# Shaping a helical minibinder against a phage tail assembly protein

A site that mixes nonpolar and charged groups poses a chemical problem: a binder must cover the oily surface closely without leaving nearby charges cut off from water or a partner. The target here, a phage tail assembly protein from Paenibacillus, presented such a mixture across loops and helices. All structures and outcomes below were computed, and none was backed by experiment.

Target sequence: MKENENTEQVEKVEVATAGTVIRLSRPFTWEGVEYKELDLNFERLTGDEIVSLESDFLALNEGKNFIPYMKSEHPAYQAVLAAKALGVHYNFMKKLPAKDFNRVTKAARDFLRDWD

Starting minibinder, 79 residues: SEEAEEALEEGLEITRENLEDSAEPLVRNLILEQAKQFIRQIAEFYRDLFGLDEAAVAAIIEEYHAKLDELNAAAAAAN

Folding the sequences together gives this model.
Amino acid sequence: MKENENTEQVEKVEVATAGTVIRLSRPFTWEGVEYKELDLNFERLTGDEIVSLESDFLALNEGKNFIPYMKSEHPAYQAVLAAKALGVHYNFMKKLPAKDFNRVTKAARDFLRDWD
Amino acid sequence: SEEAEEALEEGLEITRENLEDSAEPLVRNLILEQAKQFIRQIAEFYRDLFGLDEAAVAAIIEEYHAKLDELNAAAAAAN
């Protein structure tokens, strides 16, 4: 149907800087926008977004935190990071088909592992 | 799944390192309890995501919890 489903603008489809473009298993509609692929540009994350990632994870996990580096292997942490990279609310991740959720969180996990 | 196994094994390795670095028994006990909770959360998350058999996942959780107890005992003996 539409080829530019990931953004309001085409430029997000043109360049994947340090992120990953994930082609969805099927079109996914969120808040009236249809997505056929997701551009996960983790390199554009700001310090404020990284700080909010920590507080968002704690809120989602009922205030339960984990030792350093253990969180990077937690799929909920990976999902919050991915949502930040996409500029969407975490609920976007919850509504993705399971196969696509797994692919998106894998991309976030790979980024976290390479961050060293 | 491969993702679940990878996450669980990484959790064990991270826990082993943190237990080995901690000389205080109370700190090691906290690390152990966090690691057990992490293992359970990960296994249950992937169980729900992929529709895995509950009994099989419960057995995996108990297997990894036993591995964590072994790591804790080894760390305690080294300190």
């Amino acid at each position: 149907m539409k080829e530019n489903e990931n953004t309001e603008q085409v430029e997000k489809v043109e360049v994947a800087t340090a992120g990953t473009v994930i082609r969805l298993s099927r079109p996914f509609t969120w808040e009236g926008v249809e997505y056929k692929e997701l551009d996960l540009n983790f390199e554009r994350l700001t310090g404020d977004e990284i700080v909010s990632l920590e507080s968002d994870f704690l809120a989602l996990n009922e205030g339960k935190n984990f030792i350093p580096y253990m969180k990077s292997e937690h799929p909920a942490y990976q999902a919050v990071l991915a949502a930040k990279a996409l500029g969407v609310h975490y609920n976007f991740m919850k509504k993705l088909p399971a196969k696509d959720f797994n692919r998106v969180t894998k991309a976030a996990r790979d980024f976290l592992r390479d961050w060293d | 799944s491969e993702e679940a196994e990878e996450a669980l094994e990484e959790g064990l390795e991270i826990t082993r390192e943190n237990l080995e670095d901690s000389a205080e028994p109370l700190v090691r006990n906290l690390i152990l309890e966090q690691a057990k909770q992490f293992i359970r959360q990960i296994a249950e998350f992937y169980r729900d995501l992929f529709g895995l058999d509950e009994a099989a996942v419960a057995a995996i959780i108990e297997e990894y919890h036993a591995k964590l107890d072994e790591l804790n005992a080894a760390a305690a003996a080294a300190n």

At the start, binder helix 2 ran from the target's loop around F66 and I67, past its H74 and P75, to its F101 and N102. Binder helix 1 added further contacts, including a salt bridge from E6 to target R113. Each variant was made from, and compared with, the best design so far, called the incumbent. Mutations always refer to the binder.

## 1. Q34R/F45D/L49F

Q34R/F45D/L49F ranked far worse than the starting design and was dropped. Originally, Q34 hydrogen-bonded to the backbone of target N65 and I67, F45 lay against target P75 and F101, and L49 met target A98 and F101. The variant could not be placed reliably. Putting charged aspartate against nonpolar rings was plausibly costly, but no mutation was isolated.

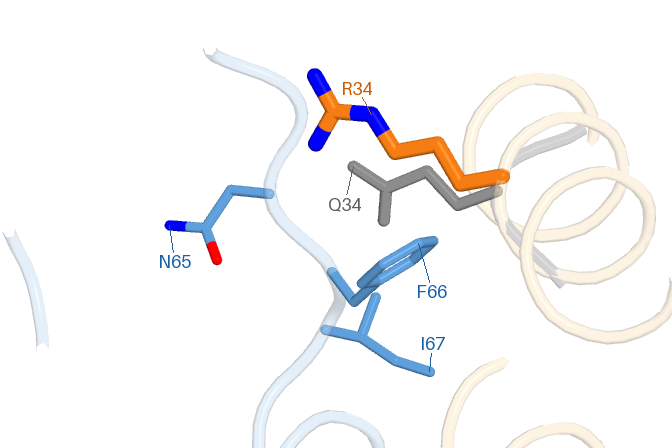
Q34R laid onto the earlier pose near target N65, F66 and I67, with the old side chain gray, the new one orange and target residues blue. These views use one predicted model apiece and draw its polar contacts as dashes; the text counts only contacts that most of the models share.

## 2. T15I

T15I was predicted to bind more tightly and became the incumbent. On helix 1, threonine had only grazed target M70, whereas isoleucine packed against both Y69 and M70. Trading a hydroxyl for hydrocarbon probably suited these loop side chains. The pose also shifted: binder E10 gained a salt bridge to target R109, while binder Q34 lost its hydrogen bonds to the target backbone.

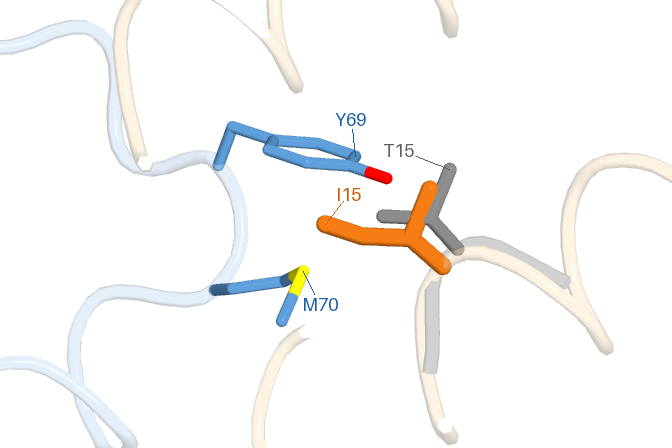
T15I beside target Y69 and M70, with the old binder laid onto the new pose.

## 3. G11N

G11N was predicted to be tolerated, ranking about level with the incumbent, and was not kept. Asparagine on helix 1 rested against target M70, which glycine had scarcely reached, and binder F38 gained contact with target H74. The extra contact brought no evident benefit.

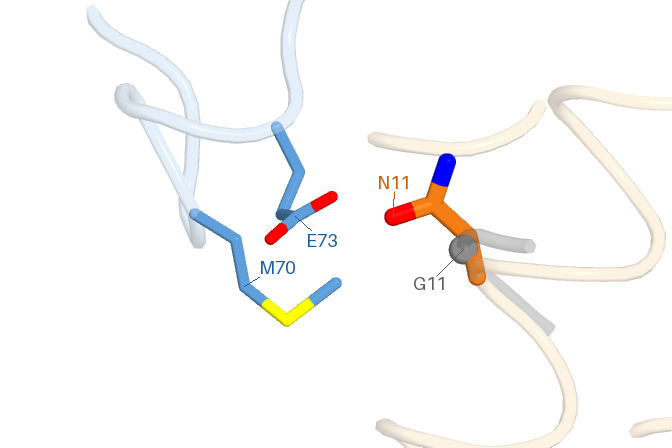
G11N near target M70 and E73.

## 4. E10Q/I42L/F45H

By the model, E10Q/I42L/F45H was far less likely to bind, so the incumbent stayed. E10 had sat near the like charge of target E73 but formed salt bridges with target R109 and R113. I42 and F45 had covered target H74 and P75, with F45 also reaching A76 and F101. No trustworthy pose emerged. Lost charge pairing, altered branching or a more polar ring could each have contributed.

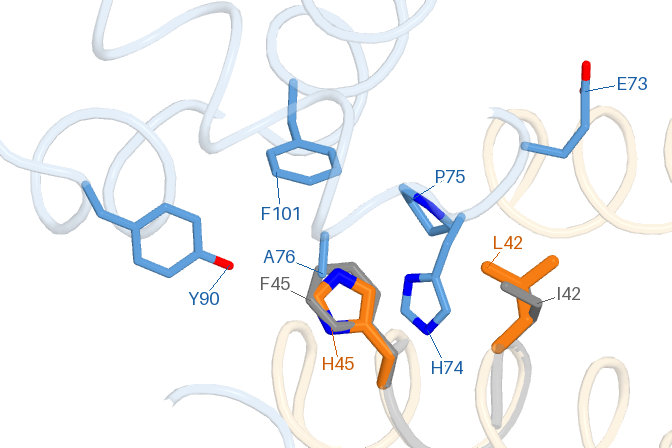
F45H and I42L laid onto the earlier pose near target H74, P75, A76 and F101.

## 5. A35F

A35F was predicted to be advantageous and was carried forward with T15I. Alanine on helix 2 had only brushed target Y69, while phenylalanine packed against Y69 and M70, probably covering more of the loop's nonpolar surface. Helix 1 contacts changed too, with binder A7 and E10 replacing E3 and E6 as partners of target N102.

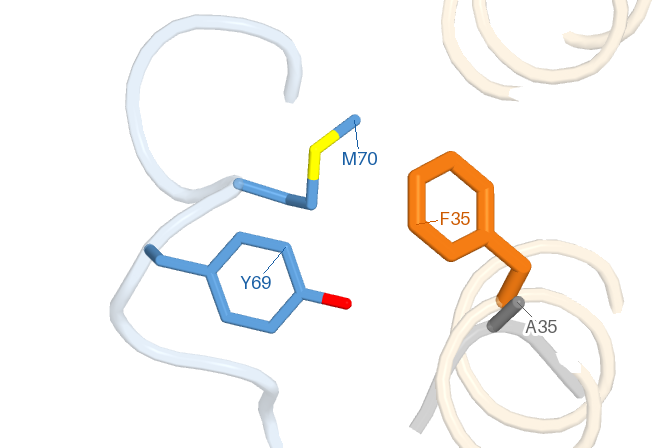
A35F beside target Y69 and M70.

## 6. G11N

G11N, now made in the design carrying F35, ranked worse and was discarded. Glycine had no lasting target contact here. Asparagine gained a hydrogen bond to target R109, while binder N18 lost its packing against target M70. A new hydrogen bond may not repay the cost of taking polar groups out of water, and a mutation tolerated in one background can be harmful in another.

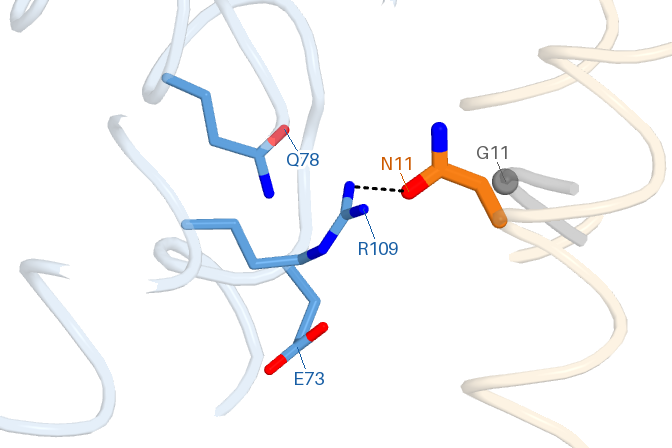
G11N near target E73, Q78 and R109.

## 7. F45W

F45W was predicted to bind far more weakly and was rejected. Tryptophan touched the same target residues as phenylalanine, namely H74, P75, A76 and F101, so those contacts did not explain the loss. Elsewhere, binder N18 traded packing against target M70 for a hydrogen bond to target E73. Perhaps the larger ring fitted the patch less well.

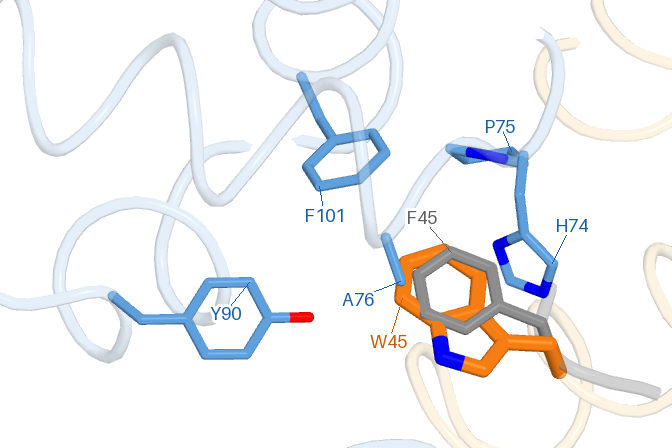
F45W among target H74, P75, A76, Y90 and F101.

## 8. A7K/Q41I/F45I

A7K/Q41I/F45I was predicted to be severely damaging, leaving the incumbent in place. A7 had touched target N102, Q41 had hydrogen-bonded to the backbone of target N65, and F45 had covered the patch around target P75. The variant had no dependable pose. Isoleucine's side chain could supply neither that hydrogen bond nor an aromatic face, and lysine added bulk and charge, but their effects could not be separated.

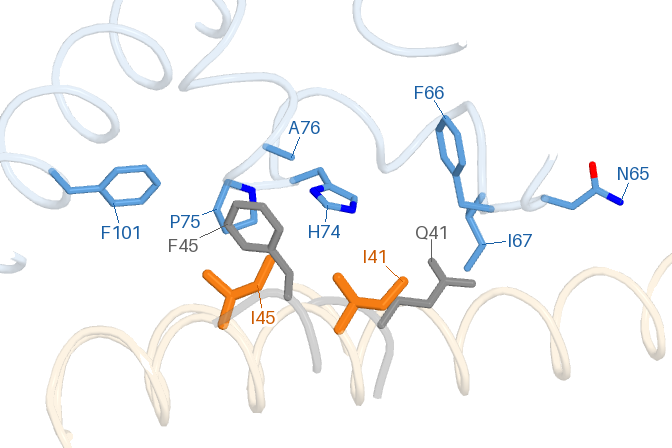
F45I and Q41I near target N65, F66, H74, P75 and F101.

## 9. L49F

L49F alone ranked worse and was not retained. Leucine on helix 2 had packed against target K94 and F101; phenylalanine kept both and reached target Y90 and M93 as well. Meanwhile, binder A7, I14 and N18 lost packing contacts, although E3 and A7 gained polar ones. The bulkier ring may have altered how helix 1 sat on the target.

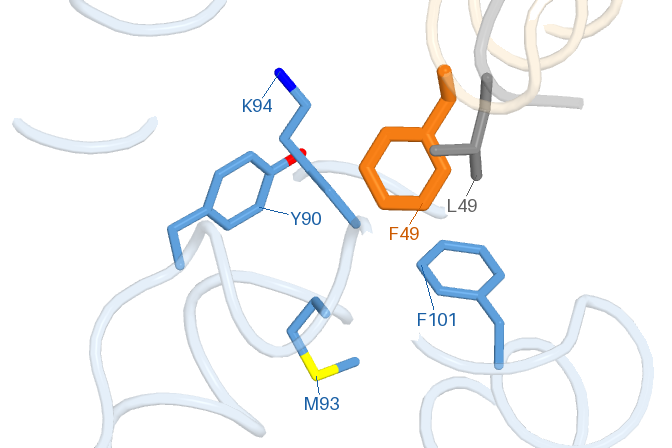
L49F among target Y90, M93, K94 and F101.

## 10. F35G/Q41S/I42V

F35G/Q41S/I42V was more likely to bind, by the model, and all three mutations entered the incumbent. G35 gave up phenylalanine's packing against target Y69 and M70. S41 hydrogen-bonded to target H74, replacing glutamine's contacts with target N65 and F66. V42 touched target H74 and P75, where isoleucine had by then touched only P75.

Every side chain became smaller, which may have let helix 2 settle better around target H74. None could be credited alone, and glycine, which usually destabilizes helices, might have been a cost that the others outweighed.

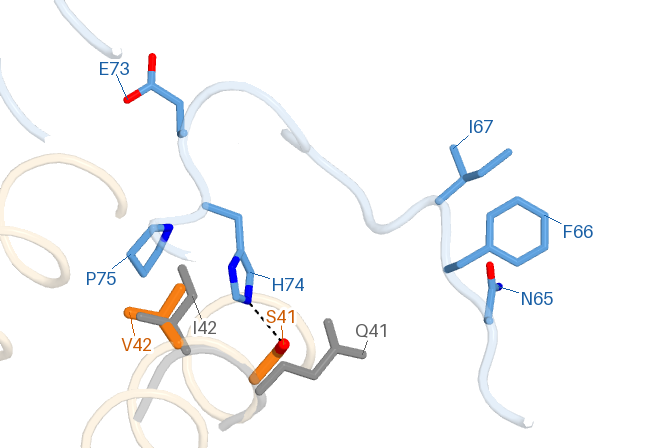
I42V and Q41S near target N65, F66, H74 and P75.

## 11. E3D/I15M/F38L

E3D/I15M/F38L ranked far below the new incumbent and was dropped. D3 lost glutamate's contact with target A98 but hydrogen-bonded to target N102, and M15 still met target M70. L38 kept target M70 and H74 while losing E73. Removing the broad ring from helix 2 was a plausible cause, although it was not tested alone.

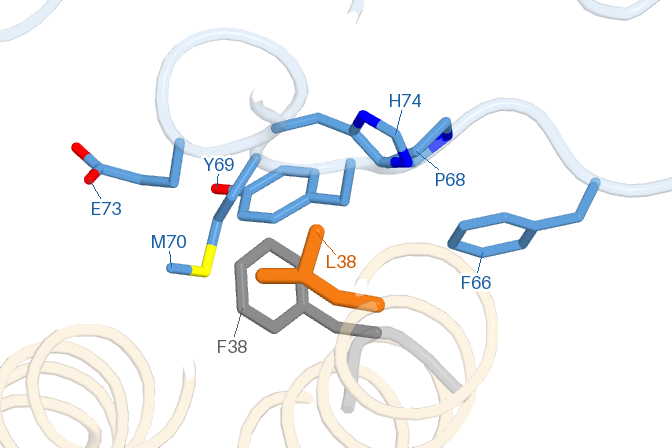
F38L near target M70, E73 and H74.

## 12. E3S/I31M/Y46L

Predicted binding was about unchanged by E3S/I31M/Y46L, which was not adopted. S3 lost target A98 and added a hydrogen bond to target N102. M31 lost isoleucine's marginal contact with target Y69, and L46 lay against target P75 as tyrosine had. Binder A7 also reached that proline. These positions appeared permissive, unless opposing effects cancelled.

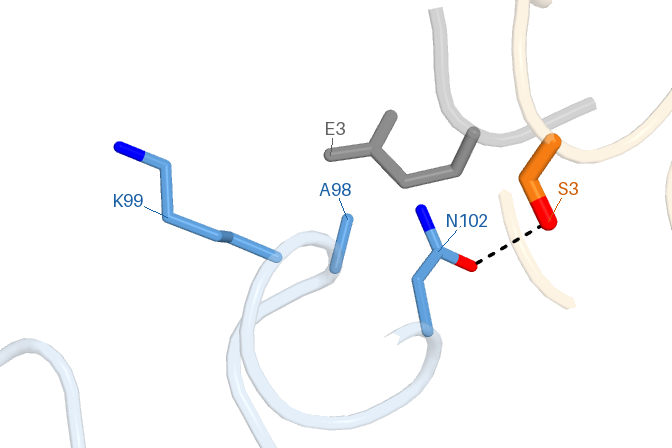
E3S near target A98, K99 and N102.

## 13. A7V/N18D/A76D

A7V/N18D/A76D was predicted to bind more tightly and took over as the incumbent. Unlike alanine, V7 lightly touched target E73, P75 and R109. D18 retained asparagine's hydrogen bond to target Y69, and binder I15 regained packing against that ring. Binder position 76, on helix 3, had no persistent target contact before or after. A charged acceptor may have suited the tyrosine hydroxyl better, but the source of the gain remained unresolved.

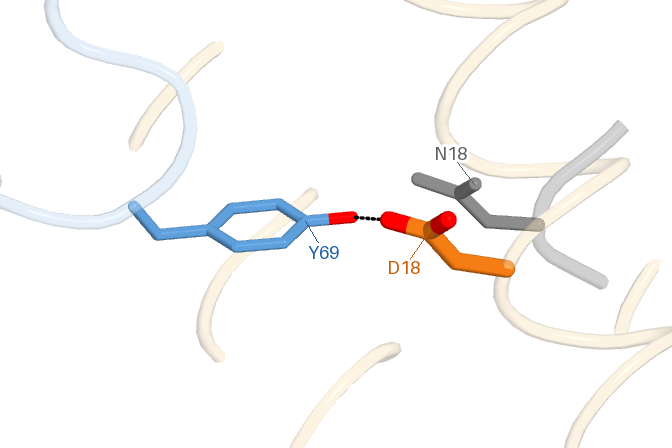
N18D beside target Y69.

## 14. I15T/D18N/S41E

With I15T/D18N/S41E, predicted binding was far weaker, and the incumbent stood. T15 only skimmed target M70, where isoleucine had packed against Y69 and M70. N18 preserved the hydrogen bond to target Y69. E41 lay against target F66, losing serine's contact with I67 and its hydrogen bond to H74. The losses on both helices probably contributed.

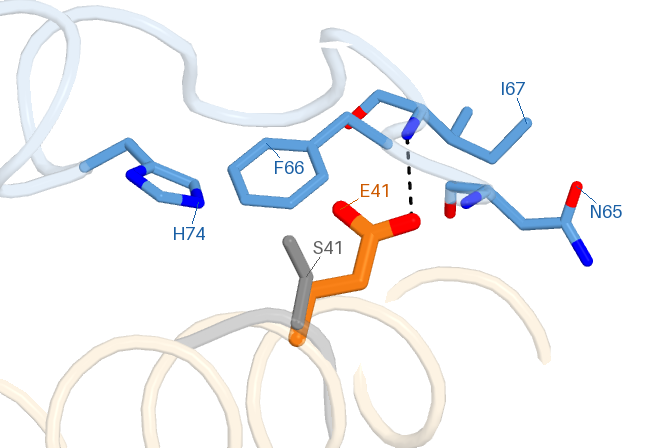
S41E near target N65, F66, I67 and H74.

## 15. Q37E/S41Q/L49F

Q37E/S41Q/L49F ranked worse and was set aside. E37 made fuller contact with target I67 than glutamine had, and F49 kept leucine's partners, target K94 and F101. Q41 hydrogen-bonded to the backbone of target N65 instead of to target H74, with which binder F38 also lost contact. Looser engagement of that histidine might have mattered, although L49F had already ranked worse alone.

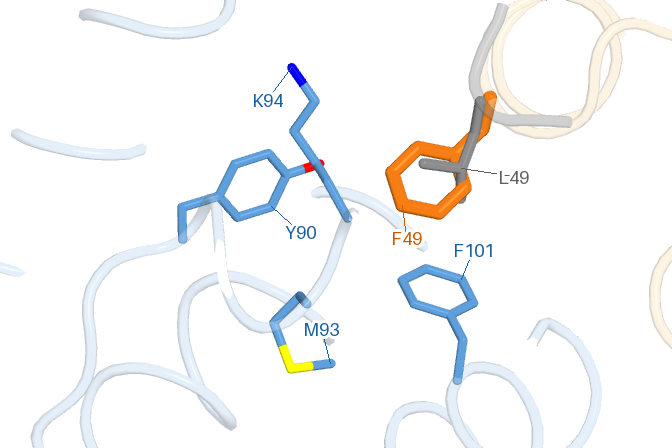
L49F with target Y90, M93, K94 and F101.

## 16. E3D

E3D was predicted to be tolerated, with no gain to carry forward. Both acidic side chains rested against target N102, so length seemed unimportant at this end of helix 1. This suggested that I15M, F38L or both lay behind the large loss in variant 11, though the background had since changed.

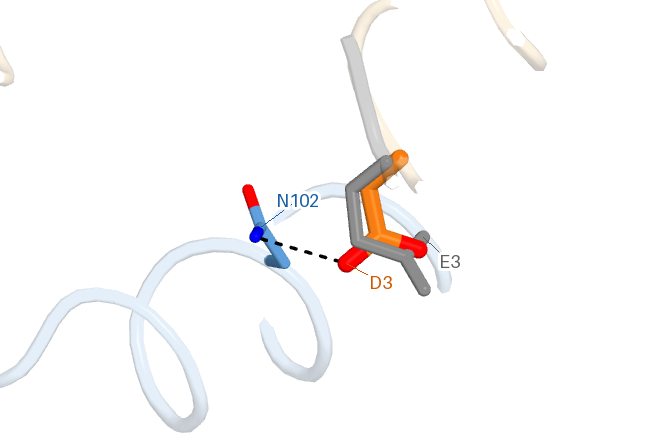
E3D beside target N102.

## 17. G11M

G11M made binding less likely, by the model, and was rejected. Methionine packed against target M70 and E73, whereas glycine had hardly met M70, but binder E6 lost its salt bridge to target K106. As in variant 6, a new contact at position 11 came with a loss elsewhere on helix 1, suggesting that bulk here could disturb the helix's fit.

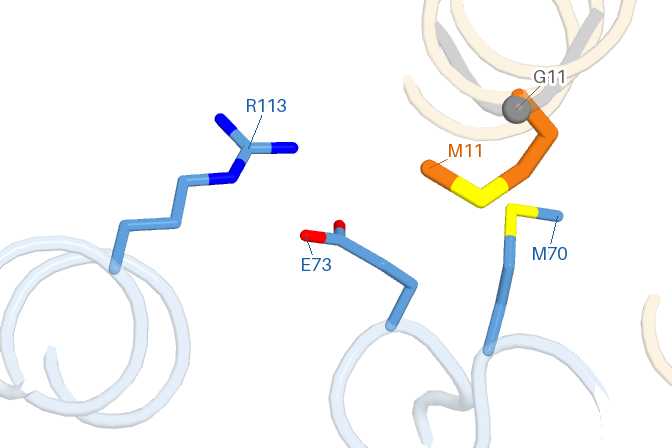
G11M near target M70, E73 and R113.

## 18. F45I

F45I by itself was predicted to be highly damaging, so phenylalanine stayed. Isoleucine kept contact with target H74, P75 and A76 but no longer reached F101. Together with F45W, this implied that hydrophobicity was insufficient: the patch seemed to need phenylalanine's particular reach and shape. That reading also fitted the variants containing F45D and F45H.

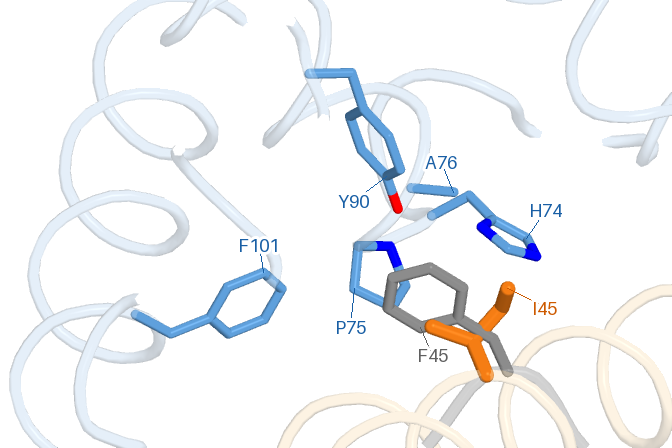
F45I among target H74, P75, A76, Y90 and F101.

## 19. S41E

S41E alone was predicted to bind more weakly and was not kept. Serine had packed against target I67 and hydrogen-bonded to H74. Glutamate made only glancing contact with that histidine, and binder F38 lost its packing there. The longer, charged side chain probably fitted this spot poorly. The decline was smaller than in variant 14, suggesting that I15T, D18N or both had added to that loss.

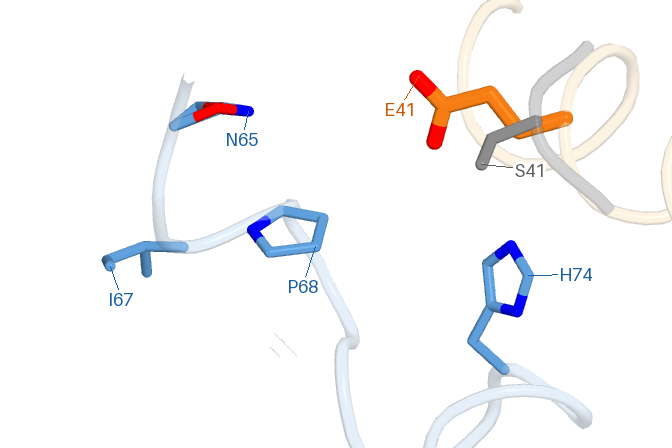
S41E near target N65, I67, P68 and H74.

## The resulting design

Variant 13 was the best overall and ranked far better than the start, with a confidently predicted interface. Its net mutations were A7V/T15I/N18D/A35G/Q41S/I42V/A76D.

Final sequence: SEEAEEVLEEGLEIIREDLEDSAEPLVRNLILEQGKQFIRSVAEFYRDLFGLDEAAVAAIIEEYHAKLDELNAAADAAN

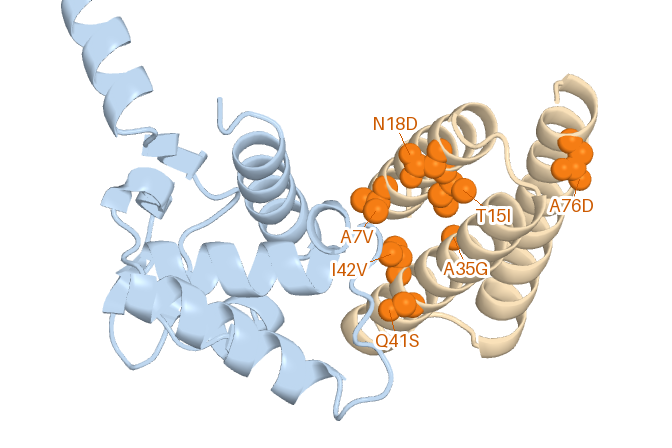
The whole final complex, with the target pale blue, the binder pale orange and side chains that differ from the start as orange spheres.

## What this target wanted from a binder

The predictions favored a nonpolar face on binder helix 2, most clearly phenylalanine at 45, spanning target H74, P75, A76 and F101. Around it, binder F38 covered target M70, E73 and H74, while L49 and F50 met target F101. Small side chains accompanied the best fit at target H74: serine at 41 for a hydrogen bond and valine at 42 for packing, although valine was never tested alone.

On helix 1, the predictions favored isoleucine at 15 against target Y69 and M70. The best design also had a hydrogen-bond acceptor at 18 for target Y69, and glutamates at 6 and 10 paired with target K106 and R113. Binder position 3 appeared forgiving, as did 31 and 46 on weaker evidence.

The predictions argued against every tested replacement of binder F45, phenylalanine at 49 and glutamate at 41, and adding a side chain at 11 never helped. Overall, they favored side chains sized to their patch of the target, since touching more residues often brought no better predicted binding.